# Shaping a nanobody against an SCP2 domain protein

The target was an SCP2 domain-containing protein from Frankiaceae: MSDLAVDSTADPAKLVSGLPAMSEREVSDLLGGPAGDAVLDEVFRQMRDTFRPEQAQEENALVRFVLNGGPGGAVRTYELRVADGVCTLATPPATGTPSESAGEQTLTIITDRVRFVRVVSGQASGAKLFLTRKIKIDGDLKFGGRILSWFEIKKES

The starting nanobody was: QVQLVESGGGLVQAGGSLRLSCAASGFTTDDLHFHWYRQAPGKEREWVAAIWRRIGNTHYADSVKGRFTISRDNAKNTVYLQMNSLKPEDTAVYYCNVKAVGGDGIIDKYWGQGTQVTVSA

Predicted complex (target, then binder):
Amino acid sequence: MSDLAVDSTADPAKLVSGLPAMSEREVSDLLGGPAGDAVLDEVFRQMRDTFRPEQAQEENALVRFVLNGGPGGAVRTYELRVADGVCTLATPPATGTPSESAGEQTLTIITDRVRFVRVVSGQASGAKLFLTRKIKIDGDLKFGGRILSWFEIKKES
Amino acid sequence: QVQLVESGGGLVQAGGSLRLSCAASGFTTDDLHFHWYRQAPGKEREWVAAIWRRIGNTHYADSVKGRFTISRDNAKNTVYLQMNSLKPEDTAVYYCNVKAVGGDGIIDKYWGQGTQVTVSA
């Protein structure tokens, strides 16, 4: 059990900063506990906040993340929309159909919240999880590769 | 009524400095993404730098990194572009652009009139 707080009242930014040092079990306990949704929300806020306008000046895109494995098996959905050099974040209902704009490229990534968090924190390979069918991707995979350059997701070597 | 007013352009010798200002007024949202663009005669408009008003994170085109600094003063609703070590190839009309994100997620775009920067050899 990690010394990191699993208290639902803890600052989500502090919990997110601790993710790279956590074991898979510690990540699972955190994300399945009372702070799990808040931590996941903060991960996506940080992805939005690290968006690189220089990498996406002419992009018009929607990336939808469908993350299962919440408390009671709950599904939580996030949308990162990139248009006009700006990235916006939404948390639509899990049962909703993605809202698409004309000329917009779309990508949907479906996985559980623990695998997702471990990939973005540098503890797991997204490519390996995709090849072993632990992550499902609906959309153009080359487009998916470009999306990574739009965000400065920390990964220590 | 939304207004963007650029100022601070002028003539400067190579190696010199200028500070551009973009004063914003009339916006109904404070979720504002400020961008500087520039356009030299006969060329397409080029993105230069960006700052998000809310959190203050900054981004730069490779051609200006290390020489230009974008900053904000939220109390004055004003963004600055400090341009140091200027080169003749920096000569352009510099435009302030604001992308305003409404509560519905719609992005409205606004442009200033531009301010001329001329860098002589």
């Amino acid at each position: 059990m990690s010394d990191l707080a699993v208290d639902s009242t803890a600052d989500p930014a502090k919990l997110v900063s601790g993710l790279p040092a956590m074991s898979e079990r510690e990540v699972s306990d955190l994300l399945g506990g009372p702070a799990g949704d808040a931590v996941l929300d903060e991960v996506f806020r940080q992805m939005r906040d690290t968006f690189r306008p220089e990498q996406a000046q002419e992009e018009n895109a929607l990336v939808r993340f469908v993350l299962n494995g919440g408390p009671g098996g709950a599904v939580r959905t996030y949308e990162l929309r990139v248009a006009d050099g700006v990235c916006t974040l939404a948390t639509p209902p899990a049962t909703g159909t993605p809202s698409e704009s004309a000329g917009e490229q779309t990508l949907t990534i479906i996985t559980d919240r623990v695998r997702f968090v471990r990939v973005v924190s540098g503890q797991a390979s997204g490519a390996k999880l995709f090849l072993t069918r632990k992550i499902k991707i609906d959309g153009d995979l080359k487009f998916g590769g470009r999306i990574l350059s739009w965000f400065e997701i920390k990964k220590e070597s | 009524q939304v207004q963007l007013v650029e100022s601070g352009g002028g003539l400067v010798q190579a190696g010199g400095s200028l500070r551009l200002s973009c004063a914003a007024s009339g916006f109904t949202t404070d979720d504002l993404h400020f961008h500087w663009y520039r356009q030299a005669p006969g060329k397409e408009r080029e993105w230069v730098a960006a700052i998000w008003r809310r959190i203050g994170n900054t981004h730069y085109a490779d051609s200006v990194k290390g020489r230009f600094t974008i900053s904000r003063d939220n109390a004055k609703n004003t963004v600055y572009l400090q341009m140091n070590s200027l080169k003749p190839e920096d000569t352009a009309v510099y435009y302030c652009n604001v992308k305003a994100v409404g509560g519905d997620g719609i992005i409205d775009k606004y442009w200033g009139q531009g301010t001329q920067v001329t860098v002589s050899a």

The site combined helical residues (R48, D49, P53, E54), strand residues (A83, V86, T88, L89, A90) and loop residues (F51, R52, Q57, D84) of the target. The nanobody's CDR2 and framework met the helical side, while CDR3 lay against the strands and the target's acidic D84. Numbering here is sequential along each chain and follows no antibody scheme.

Every structure and outcome was computed, and none was confirmed by experiment. In each round, a script mutated the working design, meaning the best nanobody so far.

## 1. Position 105

The opening mutation, G to N at position 105, was predicted to strengthen binding greatly. The CDR3 glycine had made no lasting contact. Asparagine rested against the target's T88 and hydrogen-bonded to the backbone of L89, probably fastening the loop to that strand. Although the binder's I107 lost contact with target A83, this became the working design.

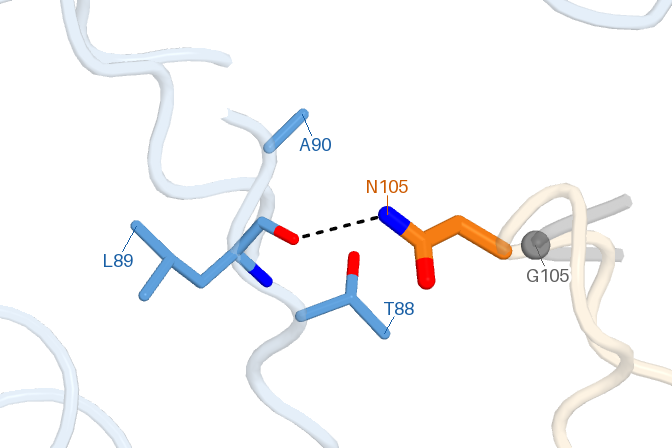
G to N at position 105, with the old side chain gray, the new one orange, and target T88, L89 and A90 blue. Dashes in these pictures mark polar contacts in a single prediction; the text goes by what most predictions agree on, which may be fewer bonds.

## 2. Position 109

Changing K to Q at position 109 was predicted to weaken binding. This CDR3 lysine had lain against the target's D84 and formed a salt bridge with it. Neutral glutamine only grazed the aspartate, suggesting that the charge mattered. Lysine stayed.

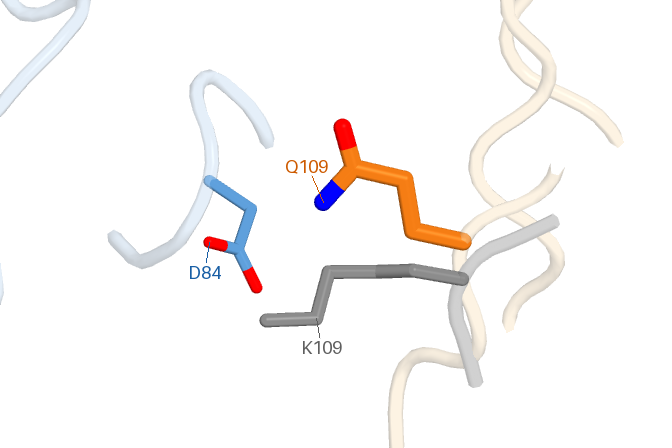
K to Q at position 109, beside target D84.

## 3. Positions 57, 99 and 109

Next came N to H at position 57, K to R at position 99 and K to F at position 109, together predicted to weaken binding sharply. The binder's N57 and K99 had hydrogen-bonded to the target backbone at D49 and D84, respectively, and K109 had supplied the salt bridge. The variant could not be placed reliably, so its new contacts were unknown, and it was dropped.

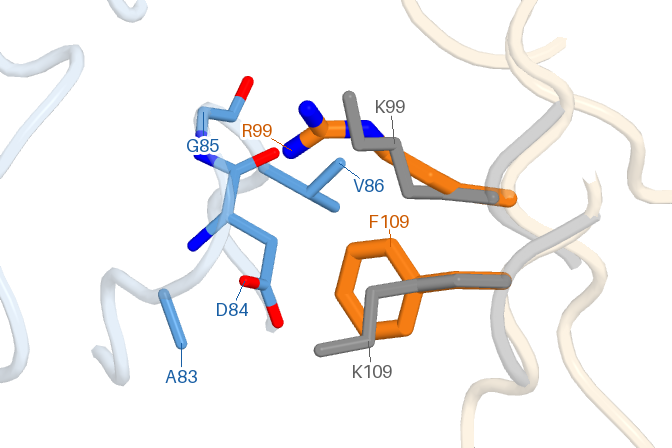
K to R at position 99 and K to F at position 109, overlaid on the earlier pose near target D84 and V86.

## 4. Positions 55, 99 and 105

Combining I to T at position 55, K to R at position 99 and N to D at position 105 was predicted to weaken binding severely. The original residues had touched the target at D49, at D84 and V86, and at T88 and L89, respectively. No trustworthy pose emerged to show which contacts suffered, and the set was discarded.

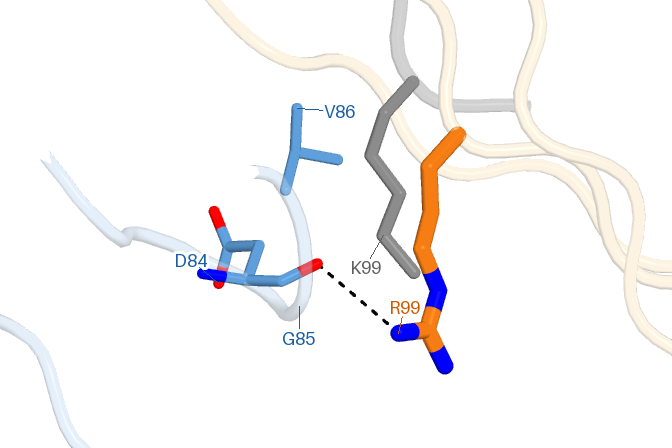
K to R at position 99, with target D84, G85 and V86.

## 5. Positions 101, 105 and 106

Within CDR3, V to L at position 101, N to G at position 105 and I to T at position 106 were predicted to weaken binding greatly. The binder's V101 had only brushed the target, and I106 had no stable contact. Losing the asparagine's bond to target L89 was a plausible cause, though the rejected variant gave no dependable pose.

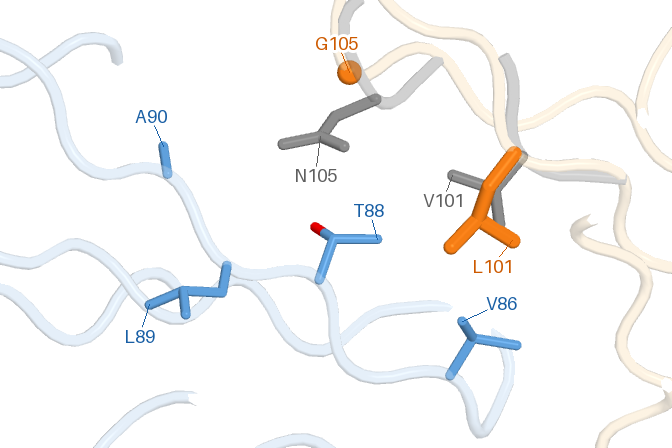
V to L at position 101 and N to G at position 105, near target V86, T88 and L89.

## 6. Position 35

In CDR1, H to V at position 35 was predicted to weaken binding. Histidine had lightly touched target P53, G85 and V86. Valine made no steady contact, and the nanobody shifted. Its D104 gained contacts with target T88 and A90, and its I106 with V86, but its Y37 and W47 left target Q57 and its N105 came off T88. The trade appeared unfavorable, and the working design stood.

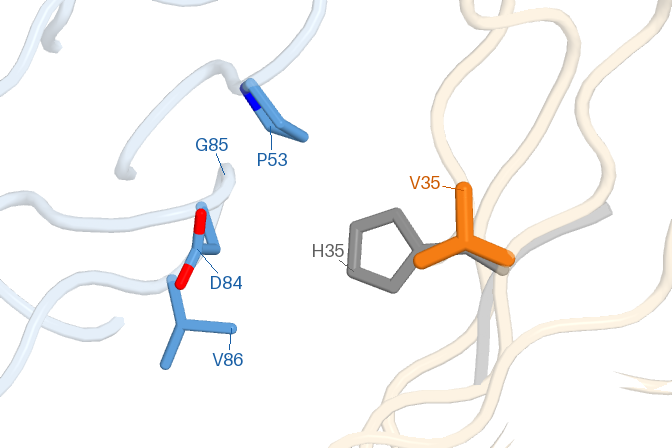
H to V at position 35, with target P53, G85 and V86.

## 7. Positions 55, 105 and 107

I to L at position 55, N to R at position 105 and I to D at position 107 were jointly predicted to weaken binding drastically. They replaced the partner of target L89 and put a charge where isoleucine had met the target's nonpolar V86. Either could have hurt, but the pose was unresolved. None was kept.

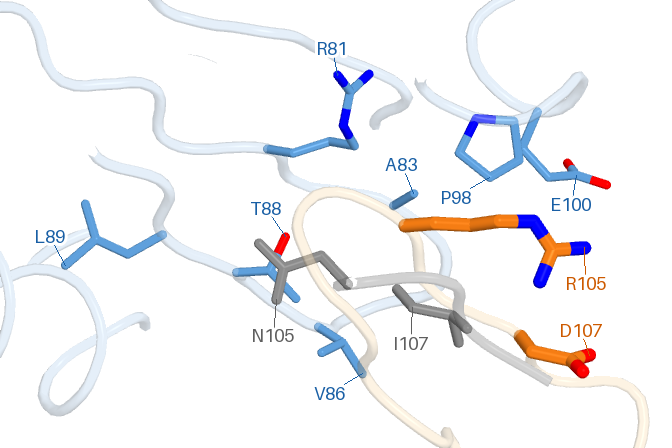
N to R at position 105 and I to D at position 107, overlaid on the earlier pose near target V86, T88 and L89.

## 8. Positions 52, 54 and 107

With W to H at position 52, R to Q at position 54 and I to V at position 107, predicted binding weakened. Histidine lost the tryptophan's packing against target R48 and D49, and valine merely skimmed target T88 where isoleucine had pressed on V86. Glutamine removed a positive charge near target R48, but the lost packing may have outweighed any relief. The variant was set aside.

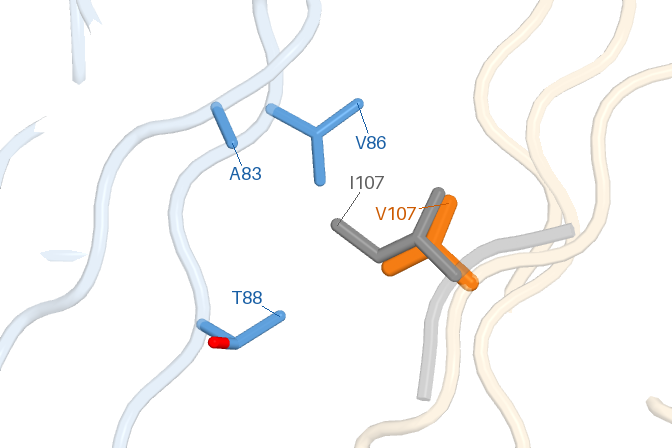
I to V at position 107, among target A83, V86 and T88.

## 9. Positions 57, 59 and 101

This round joined N to H at position 57, H to M at position 59 and V to T at position 101, and was predicted to weaken binding greatly. The two CDR2 residues had hydrogen-bonded to the target backbone at D49 and F51, a role that suits methionine poorly. Without a reliable pose, that explanation stayed tentative. The working design held.

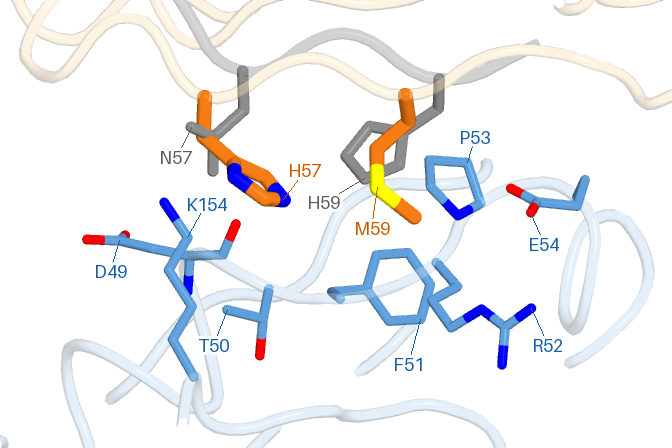
N to H at position 57 and H to M at position 59, near target D49, F51 and P53.

## 10. Position 59

On its own, H to N at position 59 was predicted to weaken binding. Asparagine still leaned on the target's P53 but lost the hydrogen bond to the F51 backbone, perhaps because of its shorter reach. Histidine was retained.

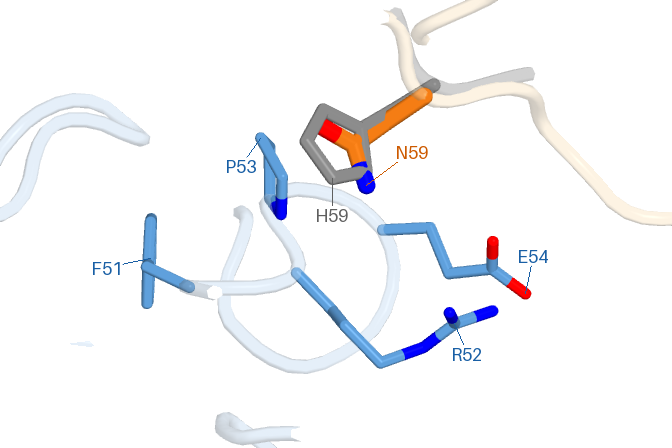
H to N at position 59, beside target F51, P53 and E54.

## 11. Positions 35, 103 and 108

Together, H to V at position 35, G to A at position 103 and D to A at position 108 were predicted to strengthen binding, and all three entered the working design. The contacts did not explain why: none of the new residues steadily touched the target, and the binder's Y37 lost its hydrogen bond to target Q57. Since valine alone had hurt in round 6, one or both alanines may have helped through CDR3's shape or charge.

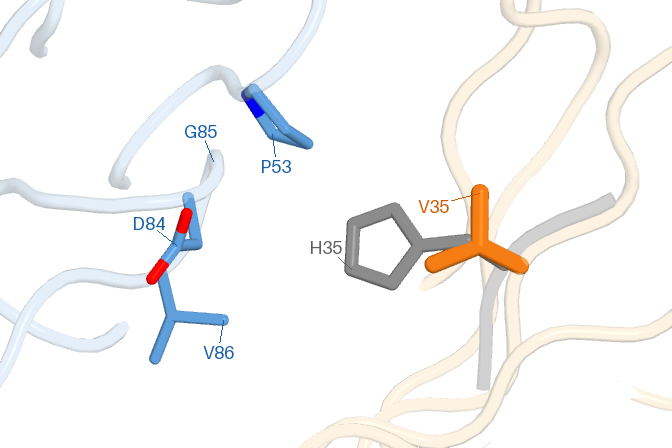
H to V at position 35, near target P53, D84, G85 and V86.

## 12. Positions 54, 55 and 99

R to T at position 54, I to F at position 55 and K to Q at position 99 were predicted to weaken binding heavily. The set removed the like charge near target R48, but also altered the side chains resting on target D49, D84 and V86. No credible pose helped separate these effects, and the mutations were abandoned.

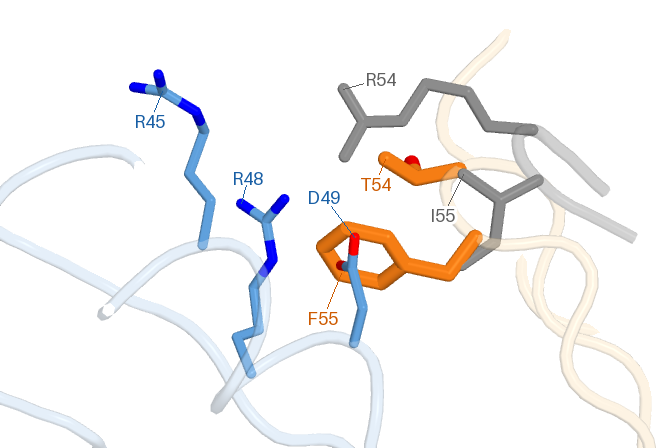
R to T at position 54 and I to F at position 55, overlaid on the earlier pose near target R45, R48 and D49.

## 13. Position 109

Mutating K to G at position 109 was predicted to weaken binding greatly. Glycine gave up both the packing and the salt bridge with target D84, and the binder's H59 lost a hydrogen bond it had by then formed with target E54. The lysine, apparently an anchor, was kept.

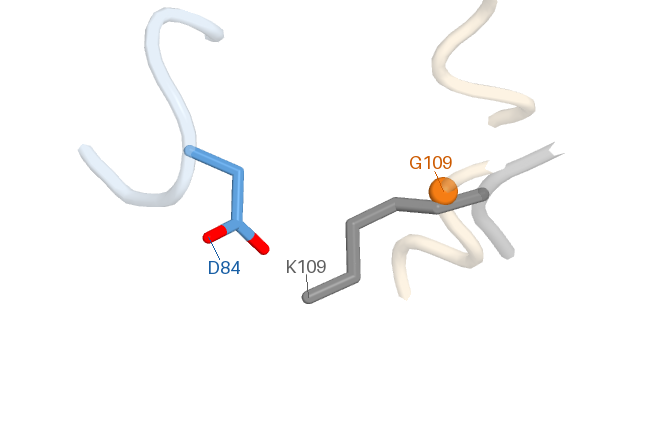
K to G at position 109, with target D84.

## 14. Position 52

W to F at position 52 left predicted binding essentially unchanged. The smaller ring only brushed target D49, where tryptophan had covered both R48 and D49. Meanwhile the binder's R54 gained a salt bridge to D49, which may have compensated. The working design kept tryptophan.

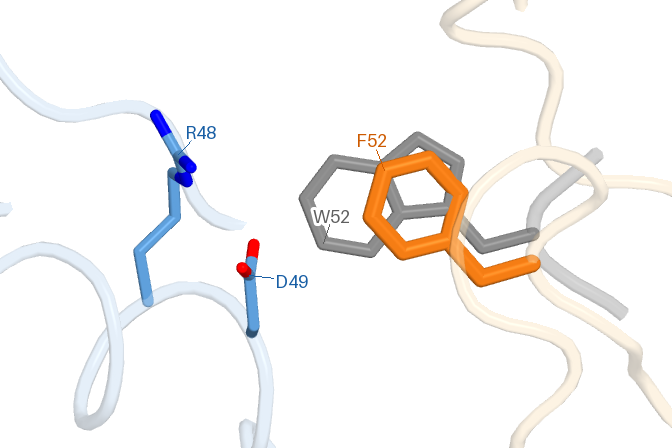
W to F at position 52, beside target R48 and D49.

## 15. Position 109

For K to Y at position 109, the prediction was a severe weakening of binding. Tyrosine offered bulk but no positive charge for the target's D84, and the nanobody had no convincing placement. This again pointed to the salt bridge, and lysine remained.

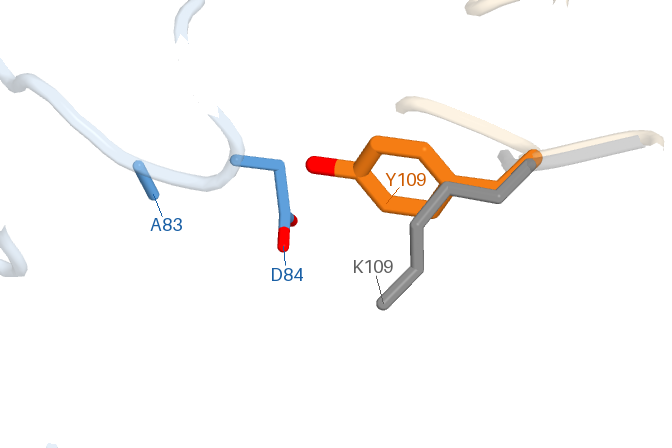
K to Y at position 109, overlaid on the earlier pose near target A83 and D84.

## 16. Positions 52, 105 and 109

W to Y at position 52, N to S at position 105 and K to I at position 109 were predicted to weaken binding steeply. The partners of target L89 and D84 were replaced at once, which probably mattered more than the exchange of rings near R48. The pose was too uncertain to check, and nothing was carried forward.

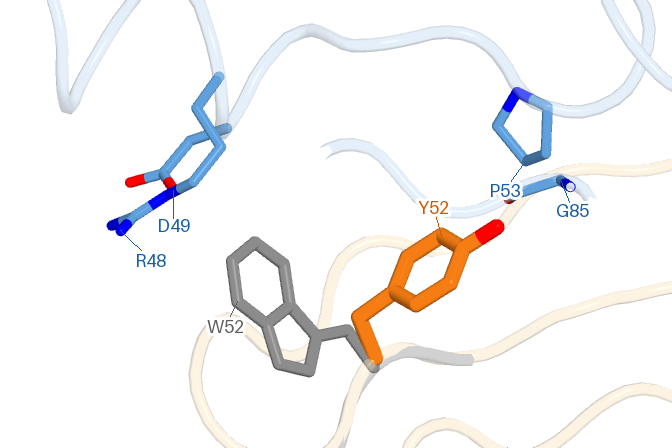
W to Y at position 52, overlaid on the earlier pose near target R48, D49 and P53.

## 17. Position 105

Reverting N to G at position 105 was predicted to weaken binding greatly, mirroring round 1. Its contacts with target T88 and L89 vanished, as did those of binder W47 with target Q57 and the bond from binder H59 to target E54. The binder's I107 regained target A83, evidently too little in return. Asparagine stayed.

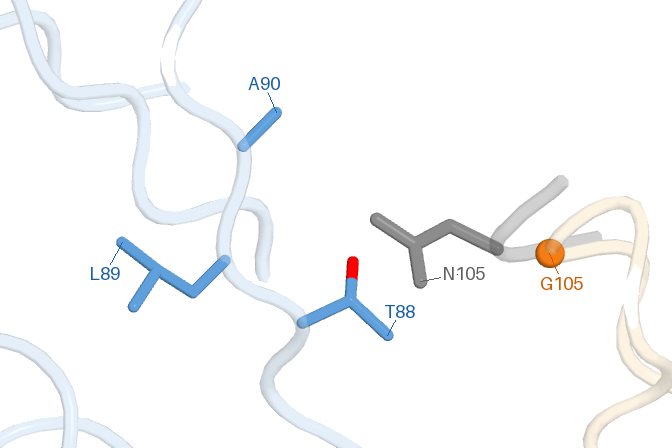
N to G at position 105, with target T88, L89 and A90.

## 18. Position 105

N to D at position 105 was predicted to weaken binding sharply and was not adopted. Aspartate, nearly identical in shape, still lay against the target's T88 but made no bond to the L89 backbone. The likely difference was the amide's ability to donate a hydrogen bond, though the added negative charge may also have hurt.

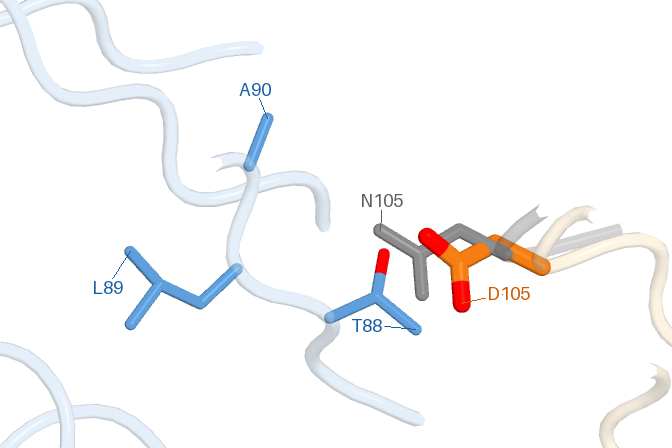
N to D at position 105, beside target T88, L89 and A90.

## What the predictions favored

The best design overall came from round 11: QVQLVESGGGLVQAGGSLRLSCAASGFTTDDLHFVWYRQAPGKEREWVAAIWRRIGNTHYADSVKGRFTISRDNAKNTVYLQMNSLKPEDTAVYYCNVKAVGADNIIAKYWGQGTQVTVSA

It carried V35, A103, N105 and A108 and was predicted to bind far more strongly than the start, with moderate confidence in the modelled interface.

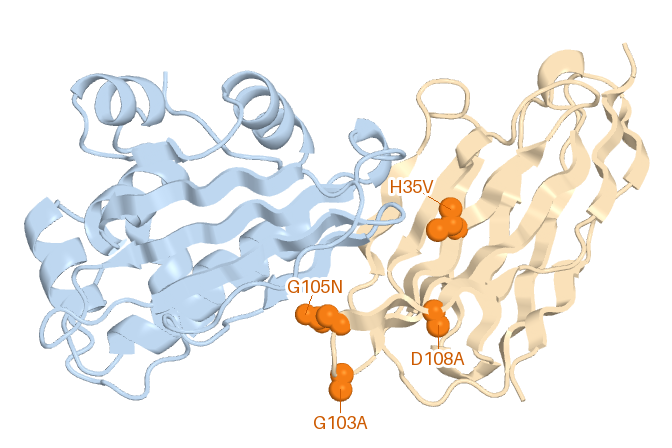
The whole final complex, with the target pale blue, the binder pale orange and the side chains that differ from the start as orange spheres.

The predictions favored two CDR3 anchors above all: asparagine at 105, hydrogen-bonding to the target's L89 backbone, and positively charged lysine at 109, pairing with its D84. On the helical side, they preferred histidine over asparagine at 59, beside target P53 and E54, and accepted either tryptophan or phenylalanine at 52.

Around these, the binder's H33, K99 and I107 covered target V86, its V101 met T88, its I55 and N57 met D49, and its W47 spanned P53, E54 and Q57. None was mutated alone, so their individual needs remained uncertain. Valine at 35 was favored only alongside the two alanines.

The predictions argued against neutral residues at 109, against glycine or aspartate at 105, and against replacing several contacting side chains at once.